The surface this nanobody covered on PhoU, a phosphate-specific transport system accessory protein from Cyanophyceae, was a patchwork of helices and loops. A phenylalanine, several prolines and a valine offered greasy footholds among glutamates, glutamines and an arginine. All the structures and outcomes described here were computed, and none was measured in a lab.

The target sequence: MTISYSLNESKQFKHRSRRLEQDLLLMGALVEQSFRLAHSSLFQREIGAAEQIPQIDRKIDRFYHQIEIECAELMAIVSPAAQDLRRLSAFMQMVRDLERIGDYAKDISEISLKLFPYPVAHPCLPAIEQMSHHARAMLEASLAALSNLDGTAGPTVHKLDDVVDRAYDEIYQTLASQRNLQGSVEPTILLALTIRHLERMADHATNIAYRVTFIVTGSRKLVKDKGNG

The starting nanobody: QVQLVESGGGLVQAGGSLRLSCAASGSSLRINQMGWYRQAPGKERELVAAILSSGYTYYADSVKGRFTISRDNAKNTVYLQMNSLKPEDTAVYYCNFPIPYRSSTGTRYEDYWGKGTPVTVSS

Numbering runs sequentially along each chain, with no antibody scheme. Each candidate carried two mutations in the binder and was compared with the parent sequence, the best design up to that point.

The first candidate combined G106Y and Y109H in CDR3. G106 only grazed the target's P126, E129 and Q130, while Y109 lay against its R45, V120 and A121 and hydrogen-bonded to its F43 backbone. With these mutations, the binder was predicted to bind far less avidly. No reliable pose emerged, so neither the added bulk nor the smaller, more polar ring could be singled out.

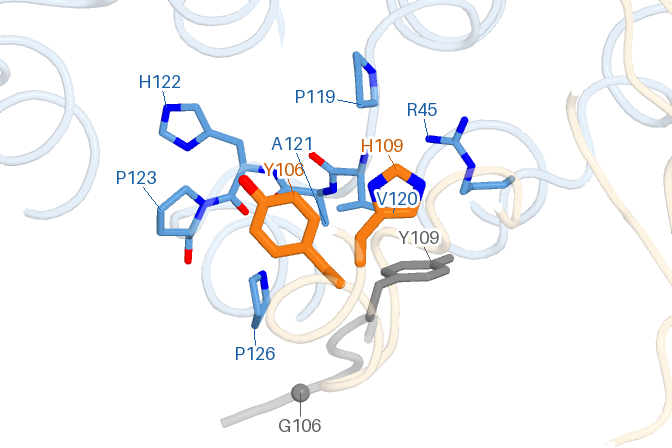
Y109H and G106Y overlaid on the parent's pose near target R45, V120 and P126, with old side chains gray, new ones orange and target residues blue. Here and below, any dashes link polar atoms that lie close in one sampled model; a bond that most other predictions lack is treated as absent in the text.

Next came L52Q in CDR2 and D111M in CDR3. L52 rested on the target's E46 and F116, and D111 brushed its P119 and V120. The prediction flagged a possible large affinity loss. The binder could not be placed with confidence, though polar glutamine may have been a poor replacement for leucine beside an aromatic ring.

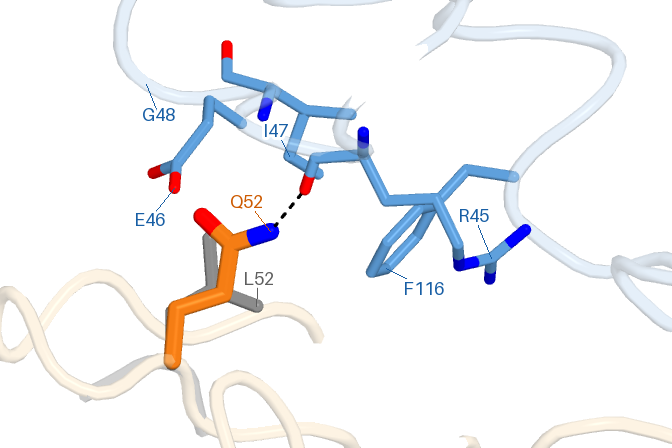
L52Q beside target E46 and F116.

S28T changed a CDR1 serine with no lasting target contact, and Y109L replaced the tyrosine bonded to the target's F43 backbone. Our model suggested that the pair enhanced recognition, and it became the parent sequence. L109 retained only the contact with target V120, and the binder's T107 lost a backbone hydrogen bond to target E129. In exchange, the binder's Q33 settled against target R45, while its D111 met target P119 and bonded to the V120 backbone. The smaller leucine may have let its neighbors move closer.

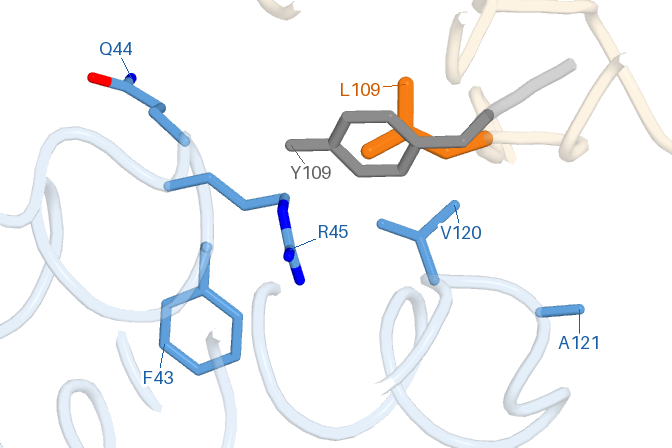
Y109L among target F43, R45 and V120.

P100R and D111Q both fell in CDR3. P100 had no steady partner, whereas D111 now lay against the target's P119 and V120 and bonded to the backbone of V120 and A121. With this pair, the binder was expected to bind much less avidly. R100 bonded to the target's Q44 backbone and formed a salt bridge with its E46, but Q111 held only the P119 backbone, and the binder's Y37, P98 and L109 all lost contacts. Disturbing the aspartate's hydrogen bonds probably cost more than the arginine supplied.

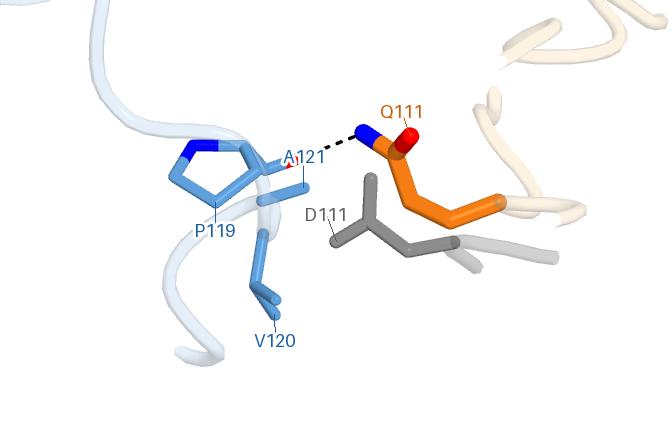
D111Q beside target P119, V120 and A121.

Another candidate paired Y56W with L109Q. In CDR2, Y56 covered the target's I47, G48 and E51 and hydrogen-bonded to that glutamate, while L109 touched target V120. The computed flag was a possible steep drop in affinity. There was no trustworthy pose to inspect, but tryptophan lacks tyrosine's hydroxyl and glutamine is a poor match for valine, so either could have hurt.

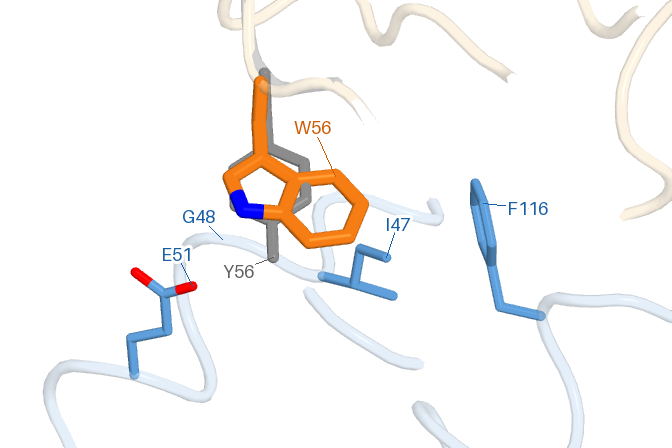
Y56W overlaid on the parent's pose near target I47, G48 and E51.

Q33V replaced a CDR1 glutamine that bonded to the target's R45 and leaned on its F116, while L109Y restored tyrosine in place of the leucine on target V120. The model suggested that this severely hindered recognition, and it found no convincing pose. Because the starting design had accommodated Y109, suspicion fell on valine, whose side chain cannot hydrogen-bond.

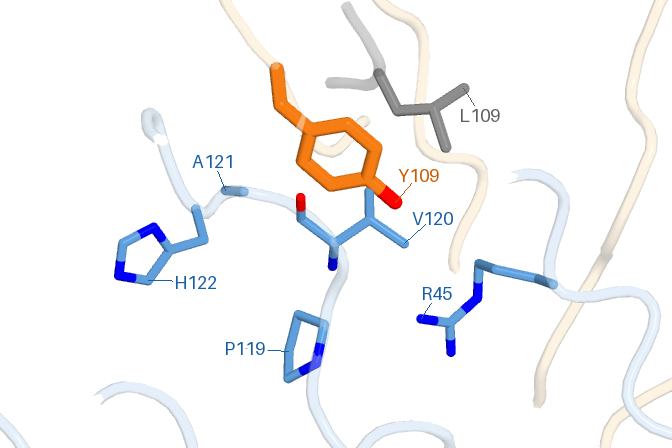
L109Y overlaid on the parent's pose near target R45, V120 and A121.

N32S and R108K followed. N32 in CDR1 bonded to the target's Q44 backbone, and R108 in CDR3 rested on its P126. With both changes, predicted binding was far less avid. K108 kept the proline contact, but S32 merely skimmed target E46, and the binder's D111 no longer nestled against target V120. Serine may have been too short to preserve the backbone bond.

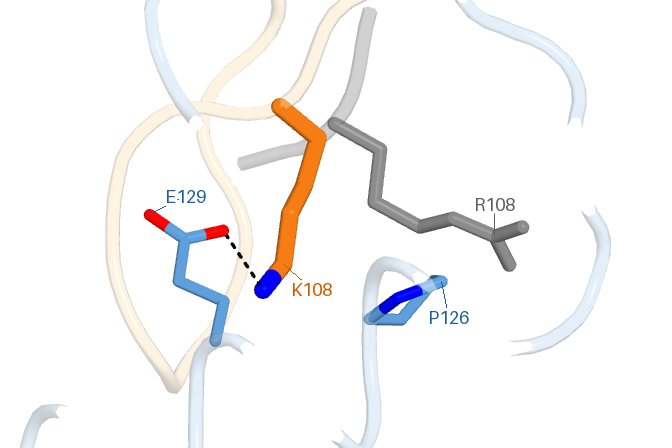
R108K near target P126 and E129, with the parent overlaid on the new pose.

A50M enlarged a CDR2 alanine that sat against the target's F116, and R108I replaced the arginine on its P126. The pair was flagged for a possible large loss of predicted affinity. No dependable pose showed why, although methionine might have crowded the phenylalanine.

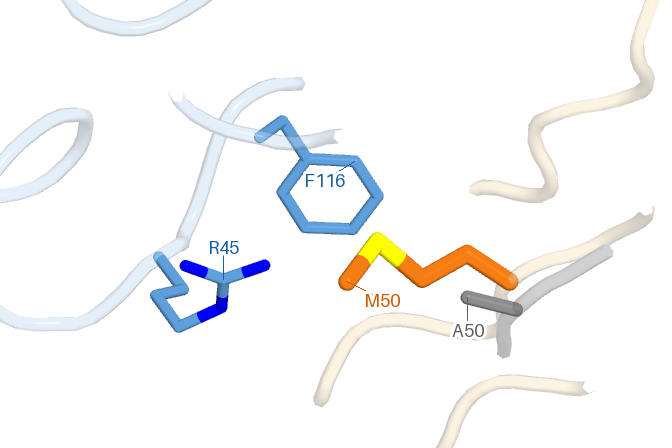
A50M overlaid on the parent's pose near target R45 and F116.

S54D altered a CDR2 serine lightly touching the target's E46, while L109Y again replaced the leucine on its V120. Our model suggested that recognition suffered greatly. D54 made no stable contact, Y109 lay on target R45 instead of V120, and the binder's Q33, P98 and D111 each lost some packing. The aspartate may have been repelled by the glutamate, and the tyrosine may have displaced its neighbors.

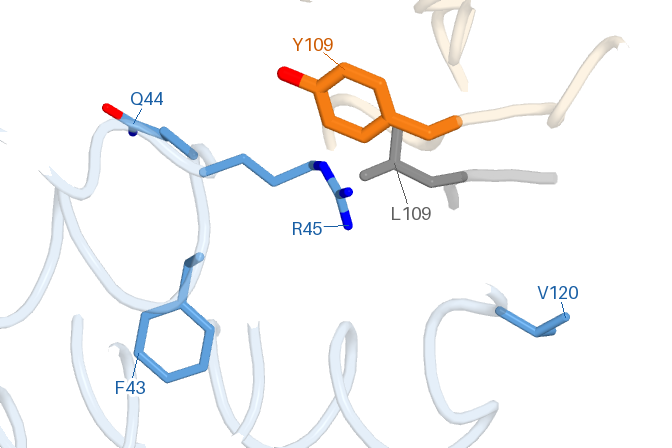
L109Y among target F43, R45 and V120.

Y56V and L109I exchanged the tyrosine spanning the target's I47, G48 and E51 and the leucine on its V120. With these, the binder was modelled as binding much less avidly. I109 still reached the valine, but V56 hardly met I47 and G48 and lost E51 altogether, making the missing tyrosine the likelier cause.

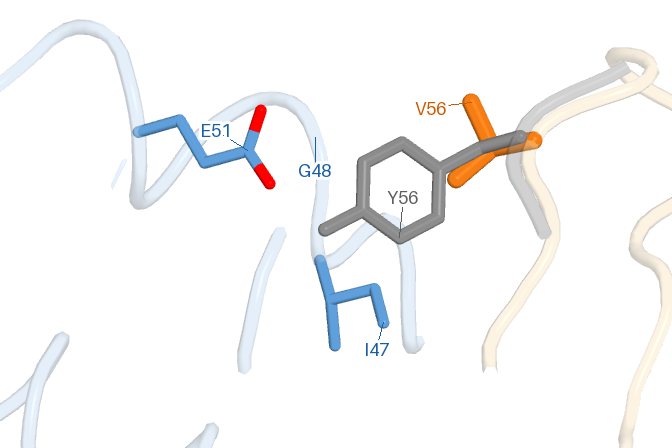
Y56V beside target I47, G48 and E51.

Y56M changed that same tyrosine, this time alongside L52V, which shortened the leucine resting on the target's E46. The prediction raised a flag for a possible major affinity loss. M56 touched target I47 and E51 without the hydrogen bond, and V52 only grazed target R45 and F116. New contacts elsewhere, including a salt bridge from the binder's R108 to target E129, apparently could not make up for a looser CDR2.

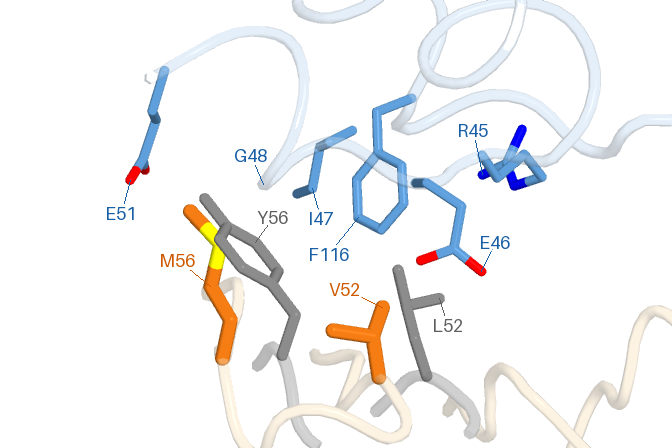
Y56M and L52V near target E46, I47, E51 and F116.

L52P and S53V changed adjacent CDR2 residues, the leucine on the target's E46 and a serine with no regular partner. The model suggested that they strongly hindered recognition, and the pose was uncertain. Proline restricts the backbone and removes an amide hydrogen, so it may have distorted the loop.

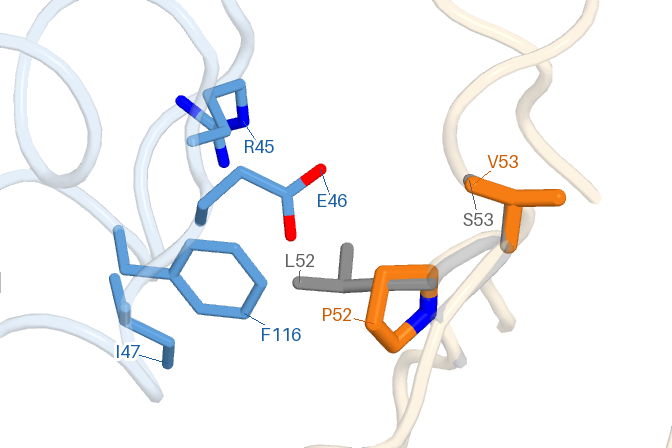
L52P and S53V overlaid on the parent's pose near target E46 and F116.

P98V and G106V put two valines into CDR3. P98 lay against the target's V120, while G106 had no persistent contact. With them, the binder was predicted to bind more avidly, and this became the parent sequence. V98 kept its partner, V106 settled onto target P126 and E129, and the binder's T107 hydrogen-bonded to E129 through both backbone and side chain. The binder's Q33 and D111 gave up some contacts. Valine at 106 plausibly anchored the loop to the helix, though neither mutation was tested alone.

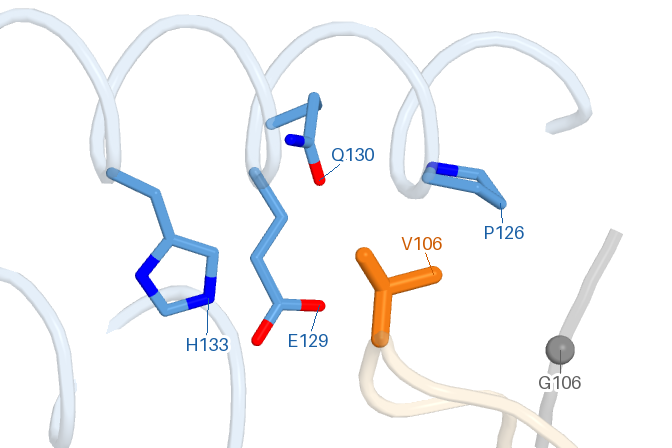
G106V near target P126, E129 and Q130, with the parent overlaid on the new pose.

P100R then returned, together with E110T in CDR3. P100 still lacked a steady partner, and E110 only brushed the target's V120. The computed flag was a possible affinity gain, and both mutations joined the parent sequence. R100 lay against target Q44, while T110 remained at the margin. The binder's D111 regained its packing against target V120, and its Y37 slipped off target P119. Adding a positive charge and removing a negative one may have suited this glutamate-bearing surface. The result also hinted that D111Q had been the problem in the earlier pairing.

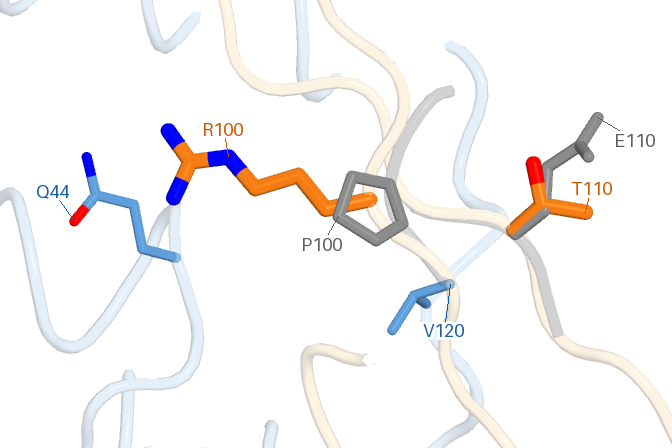
E110T and P100R near target Q44 and V120.

A50N and Y58L changed two CDR2 residues that touched the target's F116, with Y58 also reaching its I47. Our model suggested that the pair greatly hindered recognition. It offered no credible pose, but adding a polar amide and removing an aromatic ring could have spoiled the hydrophobic seat for F116.

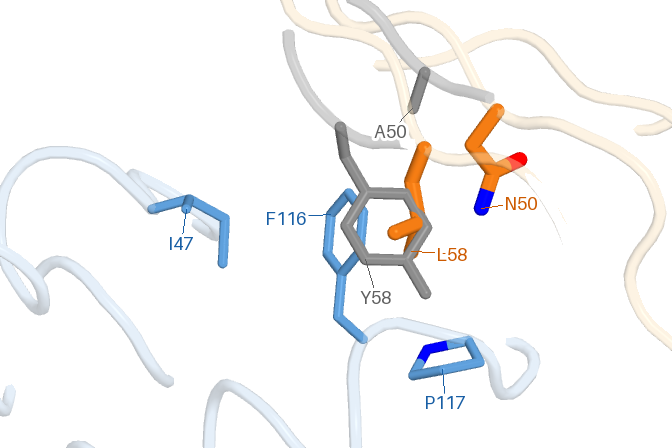
Y58L and A50N near target I47, F116 and P117.

Y56E replaced the tyrosine bonded to the target's E51, and D111E lengthened the aspartate bonded to its V120 backbone. With these glutamates, the binder was expected to bind far less avidly. E56 bonded only to the target's G48 backbone. E111 stayed against target P119 and V120 but lost the hydrogen bond, and the binder's W113 came away from P119. Charge repulsion near E51 and excess length at 111 were both plausible causes.

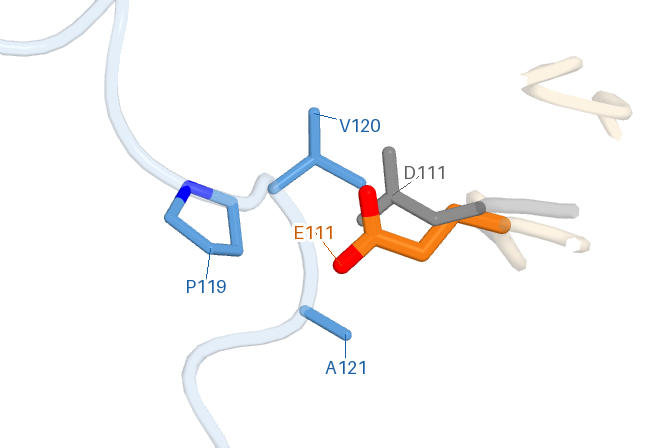
D111E beside target P119, V120 and A121.

The best design overall carried S28T, P98V, P100R, G106V, Y109L and E110T. It was predicted to bind far better than the starting nanobody, with a confidently modelled interface.

Its sequence: QVQLVESGGGLVQAGGSLRLSCAASGSTLRINQMGWYRQAPGKERELVAAILSSGYTYYADSVKGRFTISRDNAKNTVYLQMNSLKPEDTAVYYCNFVIRYRSSTVTRLTDYWGKGTPVTVSS

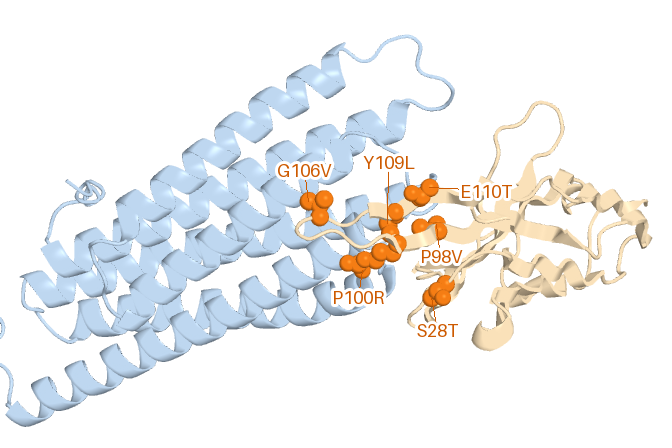
The final complex, with the target pale blue, the binder pale orange and side chains that differ from the start as orange spheres.

The predictions favored a binder that surrounded the target's F116 with Q33, L47, a small A50, L52 and Y58, and that laid Y56 across target I47 and G48 with a hydrogen bond to E51. They also favored polar side chains of suitable length for the target's loops: the binder's N32, Y37 and D111 bonded to the backbone of target Q44, P117 and V120, respectively, and its Q33 bonded to target R45. In CDR3, the preferred design placed modest hydrophobic residues at 98 and 109 against target V120, a valine at 106 and a hydrogen-bonding T107 against target E129, and an arginine at 100 by target Q44.

Since mutations always came in pairs, the lessons for single positions remain inferences. With that caution, the predictions argued against replacing Y56, L52 or D111, adding bulk or polarity at 50, placing a ring or a polar group at 109, and bringing acidic side chains up to the target's glutamates.